# Nanobody mutations at the interface with a Panacea domain protein

The target was the antitoxin SocA-like Panacea domain-containing protein from Bacillota.

Target sequence: MYSAKELSKYIINKCTIDEEYISNLQLQKILFYIQEYYLKKEKRAIFADEIYAWQFGPVVPEVYYEFCGYGAMPIYNEYNVEIDNEDRRIIDNIIEAKRAMKPWQLVEETHKKNGAWDRVYNQGRGNKQLIPIEYIEEY

Starting nanobody, numbered sequentially along the chain: QLQLVESGGGLVQAGGSMRLSCAASGSSSGLPAGWHRQAPGKQRELVAAIGDLEIAYDDSVKGRFTISRDNTKNTVYLQMNSLKVEDTAVYYCARFEFSDLATYSYWGQGTQVTVSS

This is the structural model for those sequences.
């Protein structure tokens, strides 16, 4: 199991090396989809950090604040983060698929009606509230 | 009811700059705000959005456009730099409700931005 910060640094490093940079907003959505994959397909969390329902989709706040100095601009940095070969294969596929989407399309996809985020956000009434892991696995 | 009034549009040469303003009258506290544009013959598309903590840009304007807000004036701005002919469109400001940010609750009347070569 990794920390969300370790995974975020891996994601940023891959995108930097590939010269296909992503913003903090895209990073947060990619983290969410990685966790969703593992919860649904592997029946385990890949990271223990909690995910919260913000206005523009699911966010891991500690990771958000790590990279908020970039604002909405692309993040580019190199890191050395070790990821198991099997996890790397899975995570790389998710990164490549999701970073190719327009940032607003990622936001809209995470906002899908009756999805994990939507159920917590509840038309703003649940802004910044925890998204239970059970919701991410089930919805 | 919330009403939105755009201002600041007009004609500008390519490479130039322009600032759009969107003043809101009525209660809009806490709502994300955004700018959309519609070029002739095309669908309306999001250009930029600003929430309480996050900002999103379409890739075509990233680095050239900046969205900001002044909560004391209940006004949202779009600073447009390095304008291109492709930026020519009617620009609409919006305030969004809740989970479907593509489906706005309130729209302005639109302001024309024309970029000439």
């Amino acid at each position: 199991m990794y920390s969300a910060k370790e995974l975020s640094k891996y994601i940023i490093n891959k995108c930097t090396i590939d010269e296909e940079y992503i913003s903090n907003l895209q990073l947060q959505k990619i983290l969410f989809y990685i966790q969703e994959y593992y919860l649904k397909k592997e029946k385990r969390a890949i990271f223990a950090d909690e995910i919260y329902a913000w206005q523009f989709g699911p966010v891991v706040p500690e990771v958000y604040y790590e990279f908020c100095g970039y604002g909405a601009m692309p993040i580019y940095n190199e890191y050395n983060v070790e990821i198991d070969n099997e996890d790397r294969r899975i995570i790389d596929n998710i990164i490549e698929a999701k970073r190719a989407m327009k940032p607003w399309q990622l936001v809209e996809e995470t906002h899908k009606k009756n999805g994990a985020w939507d159920r917590v956000y509840n038309q703003g009434r649940g802004n910044k509230q925890l998204i239970p892991i059970e919701y991410i696995e089930e919805y | 009811q919330l009403q939105l009034v755009e201002s600041g549009g007009g004609l500008v040469q390519a490479g130039g700059s322009m600032r759009l303003s969107c003043a809101a009258s009525g209660s809009s506290s806490g709502l994300p705000a955004g700018w959309h544009r519609q070029a002739p013959g095309k669908q309306r598309e999001l250009v930029a959005a600003i929430g309480d903590l996050e900002i999103a840009y379409d890739d075509s304007v990233k680095g050239r456009f900046t969205i900001s807000r002044d909560n004391t004036k209940n006004t949202v701005y779009l600073q447009m730099n390095s304008l291109k002919v492709e930026d020519t469109a009617v620009y609409y400001c919006a305030r969004f409700e809740f989970s479907d940010l593509a489906t706005y609750s309130y729209w302005g009347q639109g302001t024309q931005v024309t970029v000439s070569s």

All structures and effects described here came from computational prediction and assessment of the binding interface, and none was measured.

## CDR2 and its polar and aromatic neighbors

Round 1 made the CDR2 mutation D52S, which ranked far worse than the starting design, the initial baseline. The binder's Asp52 had formed a salt bridge with the target's Lys128 and a hydrogen bond with Asn127, while resting against Gln55 and making a backbone hydrogen bond to it. The serine variant could not be placed reliably on the target, so its contacts were unknown. Serine is shorter and uncharged, and losing the carboxylate's interactions was a plausible cause.

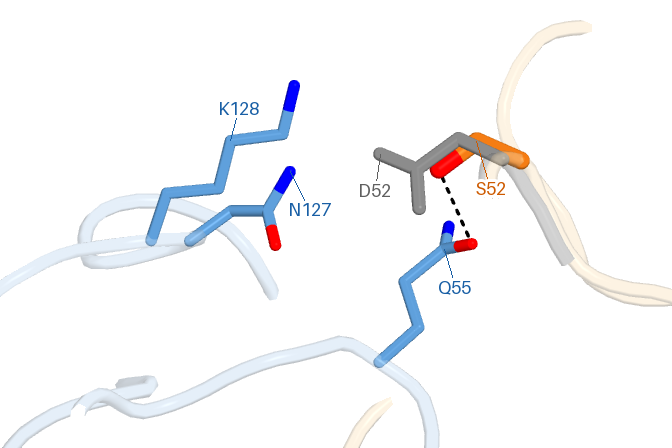
D52S beside target Gln55, Asn127 and Lys128, with the old side chain in gray, the new one in orange and target residues in blue. These views use one predicted model apiece and draw its polar contacts as dashes; the text follows the consensus of the predictions, so the two can differ.

In round 2, A49W was predicted to be very harmful. Ala49, also in CDR2, had sat against the rings of the target's Phe56 and Trp104. With tryptophan there, no dependable binding arrangement emerged. Aromatic rings often pack well together, but a space suited to a methyl group may have been too tight for an indole.

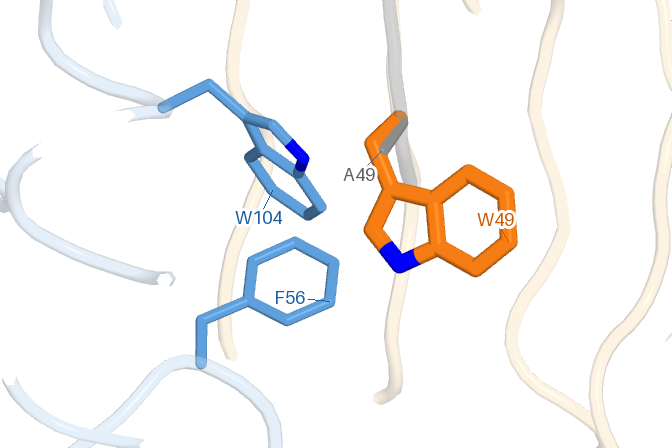
A49W laid onto the earlier design's pose, with target Phe56 and Trp104.

Round 3 tried A49Y, and it ranked far below the baseline. Alanine's contacts with target Phe56 and Trp104 gave way to an uncertain pose. Tyrosine is smaller than tryptophan but still much larger than alanine, so crowding remained a reasonable inference.

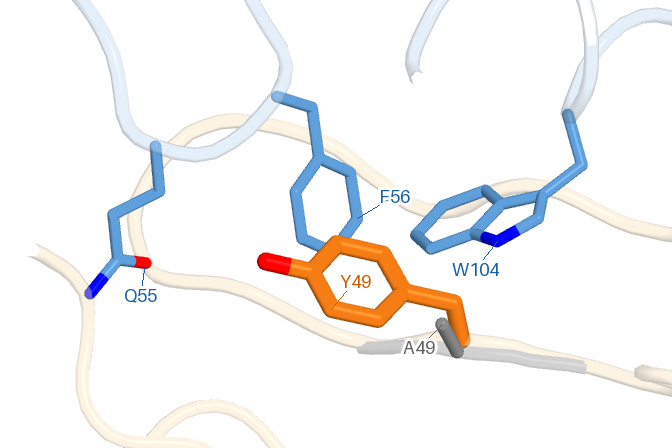
A49Y superimposed on the earlier design's pose, near target Gln55, Phe56 and Trp104.

The round 4 mutation, E54M in CDR2, was expected to hurt binding badly. The binder's Glu54 had paired with the target's Lys29 in a salt bridge, lain against Trp54 and Phe56, and hydrogen-bonded to the backbone of Phe56. The variant gave no trustworthy pose. Methionine offers a long, flexible chain for packing but carries no charge, which suggested that the polar interactions mattered.

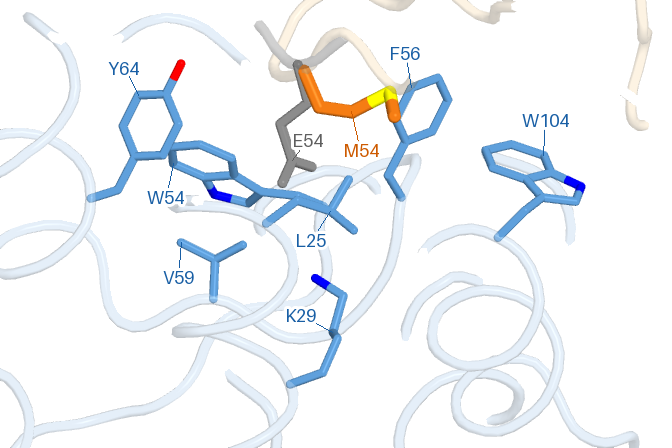
E54M laid onto the earlier design's pose, among target residues including Lys29, Trp54 and Phe56.

Round 5 tested E54V, which ranked far lower than the baseline. The prediction again left the nanobody's placement unresolved. Short, branched and nonpolar, valine could supply neither glutamate's salt bridge to target Lys29 nor its hydrogen bond to the Phe56 backbone. Two differently shaped replacements had fared alike, pointing to the missing carboxylate.

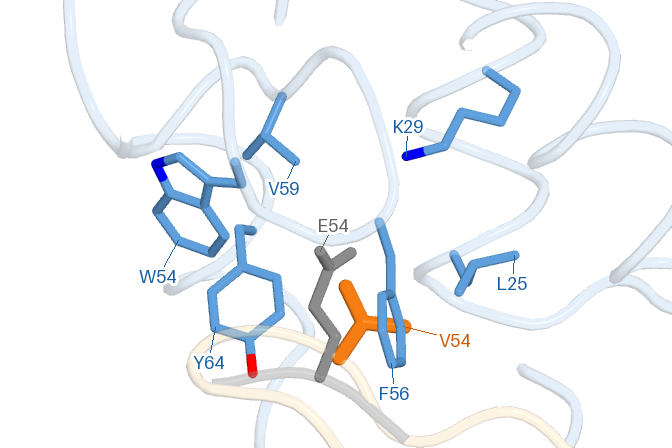
E54V overlaid on the earlier design's pose, with nearby target residues including Lys29, Trp54 and Phe56.

In round 6, A49V was predicted to impair binding severely. No reliable model showed whether valine kept alanine's contacts with target Phe56 and Trp104. Valine adds only two methyl groups, but it branches close to the backbone. Taken with the aromatic variants, this suggested very little spare room at binder position 49, and the starting design remained the baseline.

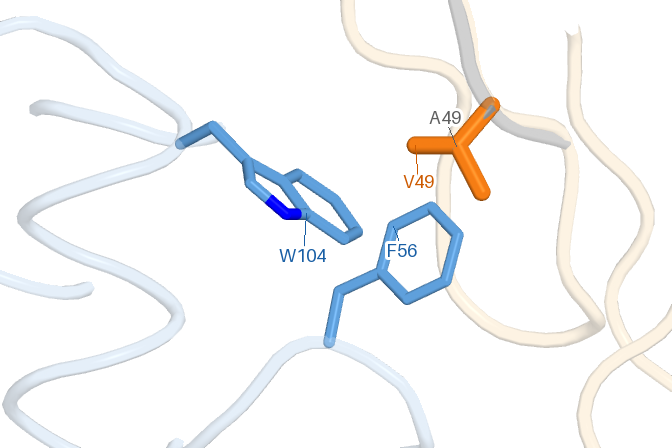
A49V placed on the earlier design's pose, next to target Phe56 and Trp104.

Round 7 introduced A56L in CDR2, which ranked far better and became the baseline. The binder's Ala56 had touched only the target's Trp104, whereas Leu56 also reached Leu25, Phe56 and Pro103. The binder's Ala49 lost its contact with Trp104 in the process. Leucine probably filled a hydrophobic patch that alanine had left partly uncovered, shielding more nonpolar surface from water. Two alanines beside the same tryptophan had thus responded in opposite ways to added bulk.

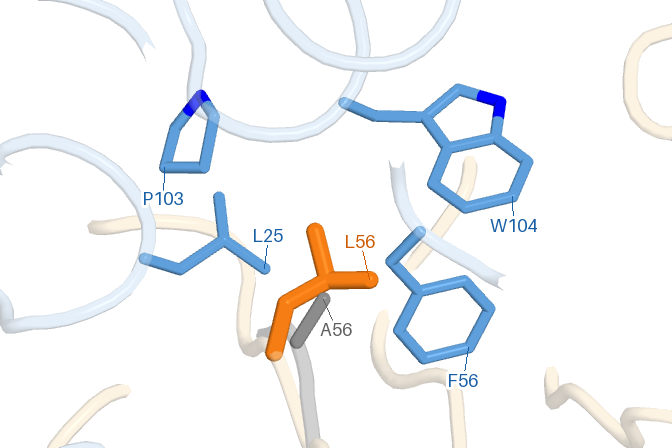
A56L with target Leu25, Phe56, Pro103 and Trp104.

## CDR3 and the loops around target Gln55

Round 8 added L101G in CDR3, which was predicted to be helpful and was carried forward with A56L. The binder's Leu101 had leaned on target Phe56 and Trp104, while Gly101 instead made a backbone hydrogen bond to target Asp118. Elsewhere in the binder, Phe96 and Phe98 gained contact with Trp104, and Leu56 lost contact with Phe56. Removing the side chain and freeing the backbone may have let CDR3 settle with its own aromatic rings against the tryptophan.

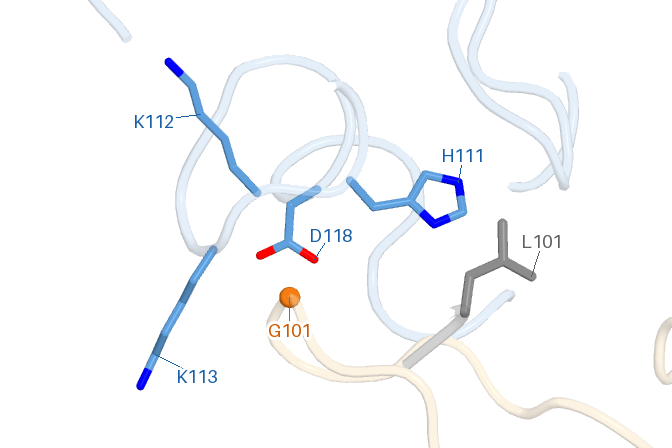
L101G with the old binder laid onto the new pose, near target His111, Lys112, Lys113 and Asp118.

In round 9, the CDR1 mutation P32A was predicted to be harmless but no better, and it was not kept. Pro32 had contacted the target's Gln55 and Phe56. Ala32 retained only Phe56, while the binder's Phe98 picked up contact with Gln55, perhaps making up the difference.

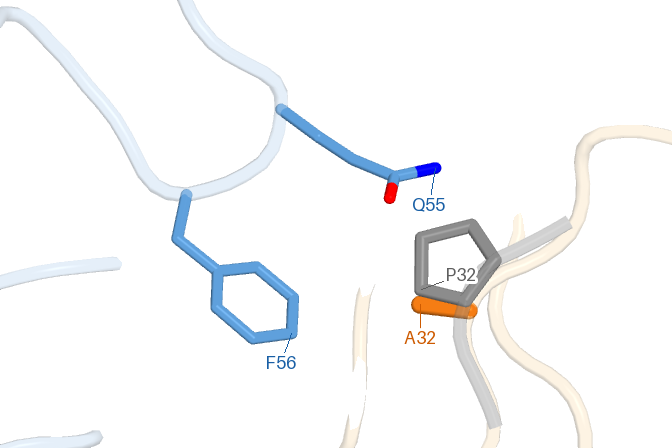
P32A beside target Gln55 and Phe56.

Round 10 tried D52P in CDR2, and it ranked far worse. Aspartate had engaged target Gln55, Asn127 and Lys128, but the proline variant's position was too uncertain for contacts to be read. Proline removes the charge, lacks a backbone NH and restricts the loop's shape, and any of these could have contributed.

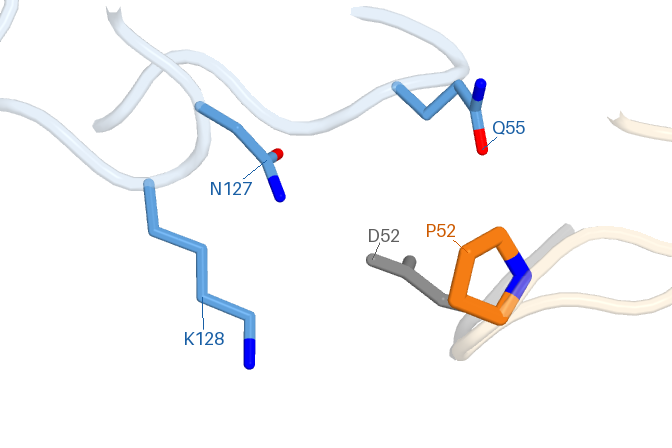
D52P with target Gln55, Asn127 and Lys128.

G30L, in round 11, ranked about level with the baseline and was not adopted. Gly30 in CDR1 had made a backbone hydrogen bond to the target's Gln55, which Leu30 only grazed. That bond appeared dispensable here, and the larger side chain found little to pack against.

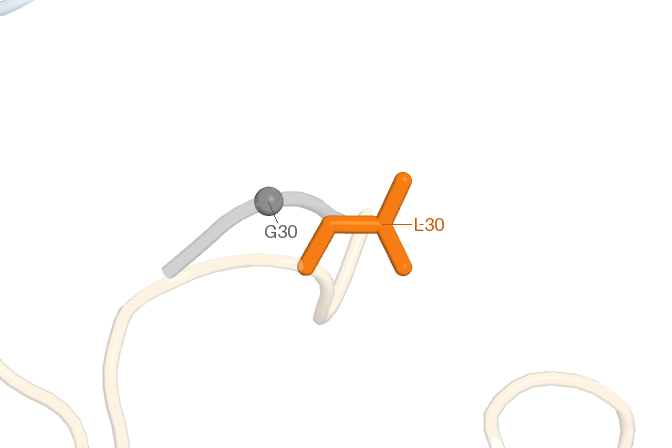
G30L, with no target residue close enough to be drawn.

## CDR3 near target Asp118 and Trp104

Round 12 made D100G, which was predicted to improve binding and joined the baseline. Asp100 in CDR3 had only brushed the target's Lys113, Asp118 and Gln123, and Gly100 made similarly faint contact with Lys113 and Asp118. These contacts did not explain the gain. One possibility was that removing a negative charge eased repulsion from Asp118, since charges can act on each other without touching.

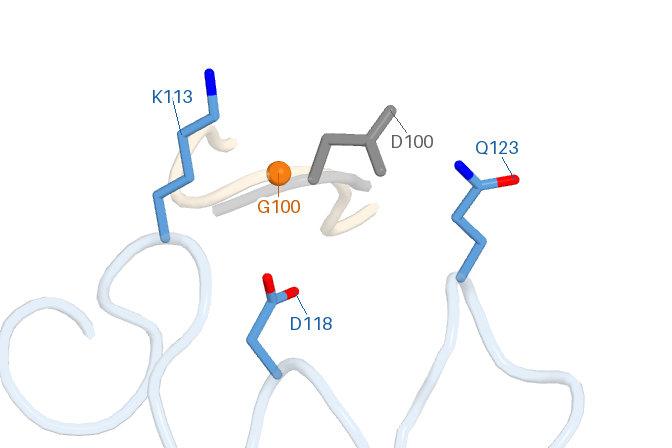
D100G near target Lys113, Asp118 and Gln123.

In round 13, F96P in CDR3 was expected to hurt greatly and was set aside. Phe96 had rested on the target's Trp104, but Pro96 made no consistent contact with the target. The binder's Phe98 also came away from target Phe56, Trp104 and His111. Proline probably reshaped the loop as well as removing a ring, so the penalty could not be assigned to the Phe96 contact alone.

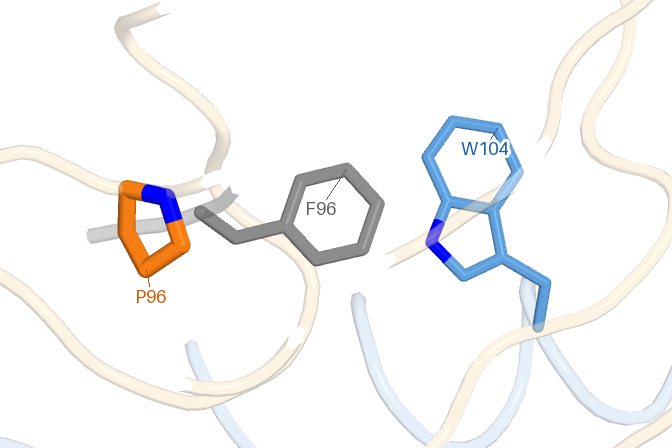
F96P beside target Trp104.

## Charge in CDR2 and CDR3

Round 14 tested E54I, which ranked far below the baseline. In that baseline, the binder's Glu54 lay against target Leu25, Trp54 and Phe56 and formed the salt bridge to Lys29. Ile54 kept all of that packing and added target Tyr64, but lost the salt bridge. Together with methionine and valine, it supported the inference that hydrophobic contact could not stand in for this charge pair.

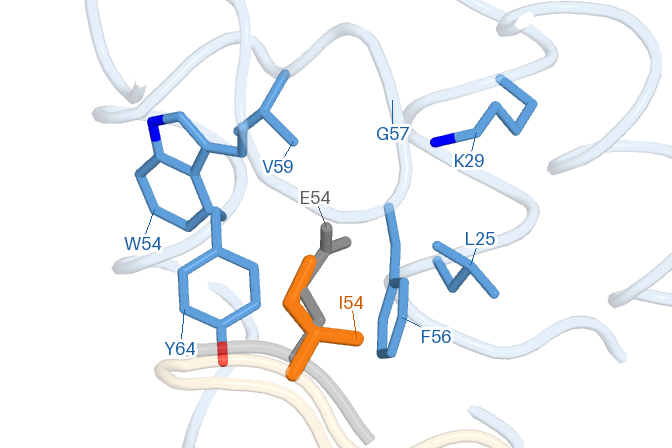
E54I among target residues including Leu25, Lys29, Trp54, Phe56 and Tyr64.

The round 15 mutation, G100N, was predicted to be about neutral, so glycine stayed. Like Gly100, the binder's Asn100 only skimmed target Lys113 and Asp118, and it lightly touched Gln123 as well. Asparagine is close to aspartate in size but uncharged. Its tie with glycine suggested that the earlier gain owed more to removing the charge than to added flexibility.

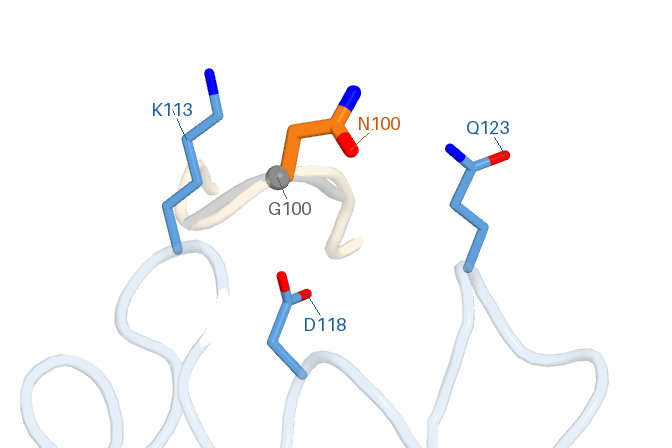
G100N near target Lys113, Asp118 and Gln123.

In round 16, D52L ranked worse and was not kept. The binder's Leu52 preserved the packing and backbone hydrogen bond with target Gln55, but lost the hydrogen bond to Asn127 and the salt bridge to Lys128. Its neighbor in the binder, Leu53, also lost contact with Lys128. Keeping hold of Gln55 may explain why the penalty was milder than with serine or proline, although those were compared with earlier baselines. All three replacements pointed to a role for the carboxylate.

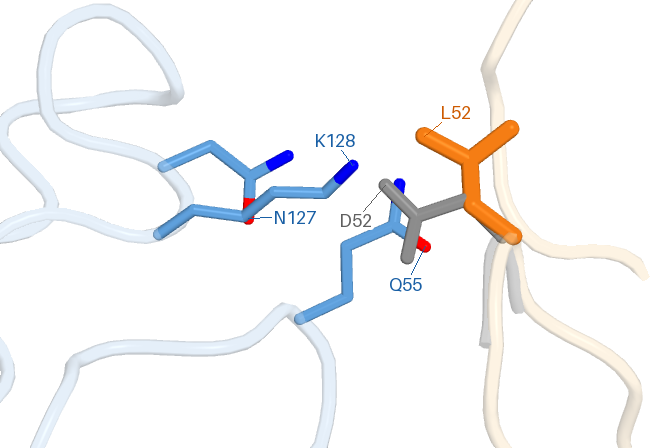
D52L with target Gln55, Asn127 and Lys128.

## The interface as a whole

The best design carried A56L, D100G and L101G. It ranked far better than the starting nanobody, and its interface was predicted with confidence.

Final sequence: QLQLVESGGGLVQAGGSMRLSCAASGSSSGLPAGWHRQAPGKQRELVAAIGDLEILYDDSVKGRFTISRDNTKNTVYLQMNSLKVEDTAVYYCARFEFSGGATYSYWGQGTQVTVSS

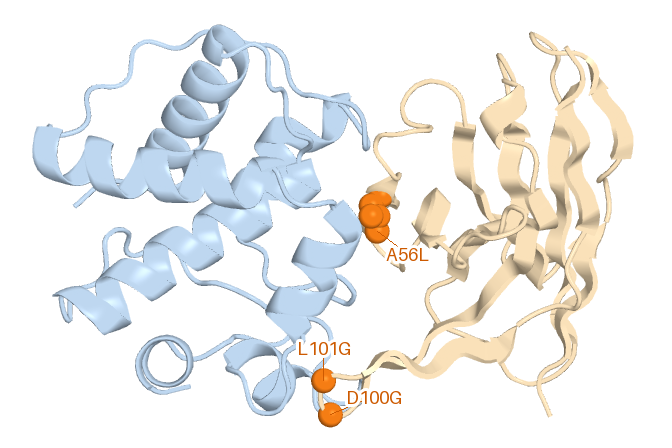
The final complex, with the target in pale blue, the binder in pale orange and the mutations A56L, D100G and L101G marked by orange spheres.

In CDR2, the predictions favored two acidic anchors: Asp52 facing the target's Lys128 and Asn127, and Glu54 facing its Lys29. They also favored a leucine-sized hydrophobic side chain at binder position 56, covering target Leu25, Pro103 and Trp104, and a small alanine at position 49 against target Phe56.

In CDR3, they favored glycine at 101 and an uncharged residue, glycine or asparagine, at 100. The binder's Phe96 and Phe98 supplied aromatic packing on target Trp104, with Phe98 also meeting Phe56, His111, Trp117 and Tyr121, though Phe98 itself was never mutated. CDR1 positions 30 and 32 each tolerated the one replacement tried.

The changes to avoid, according to these predictions, were removing either CDR2 carboxylate anchor, enlarging Ala49, putting proline at binder position 52 or 96, and restoring aspartate at 100 near the target's Asp118.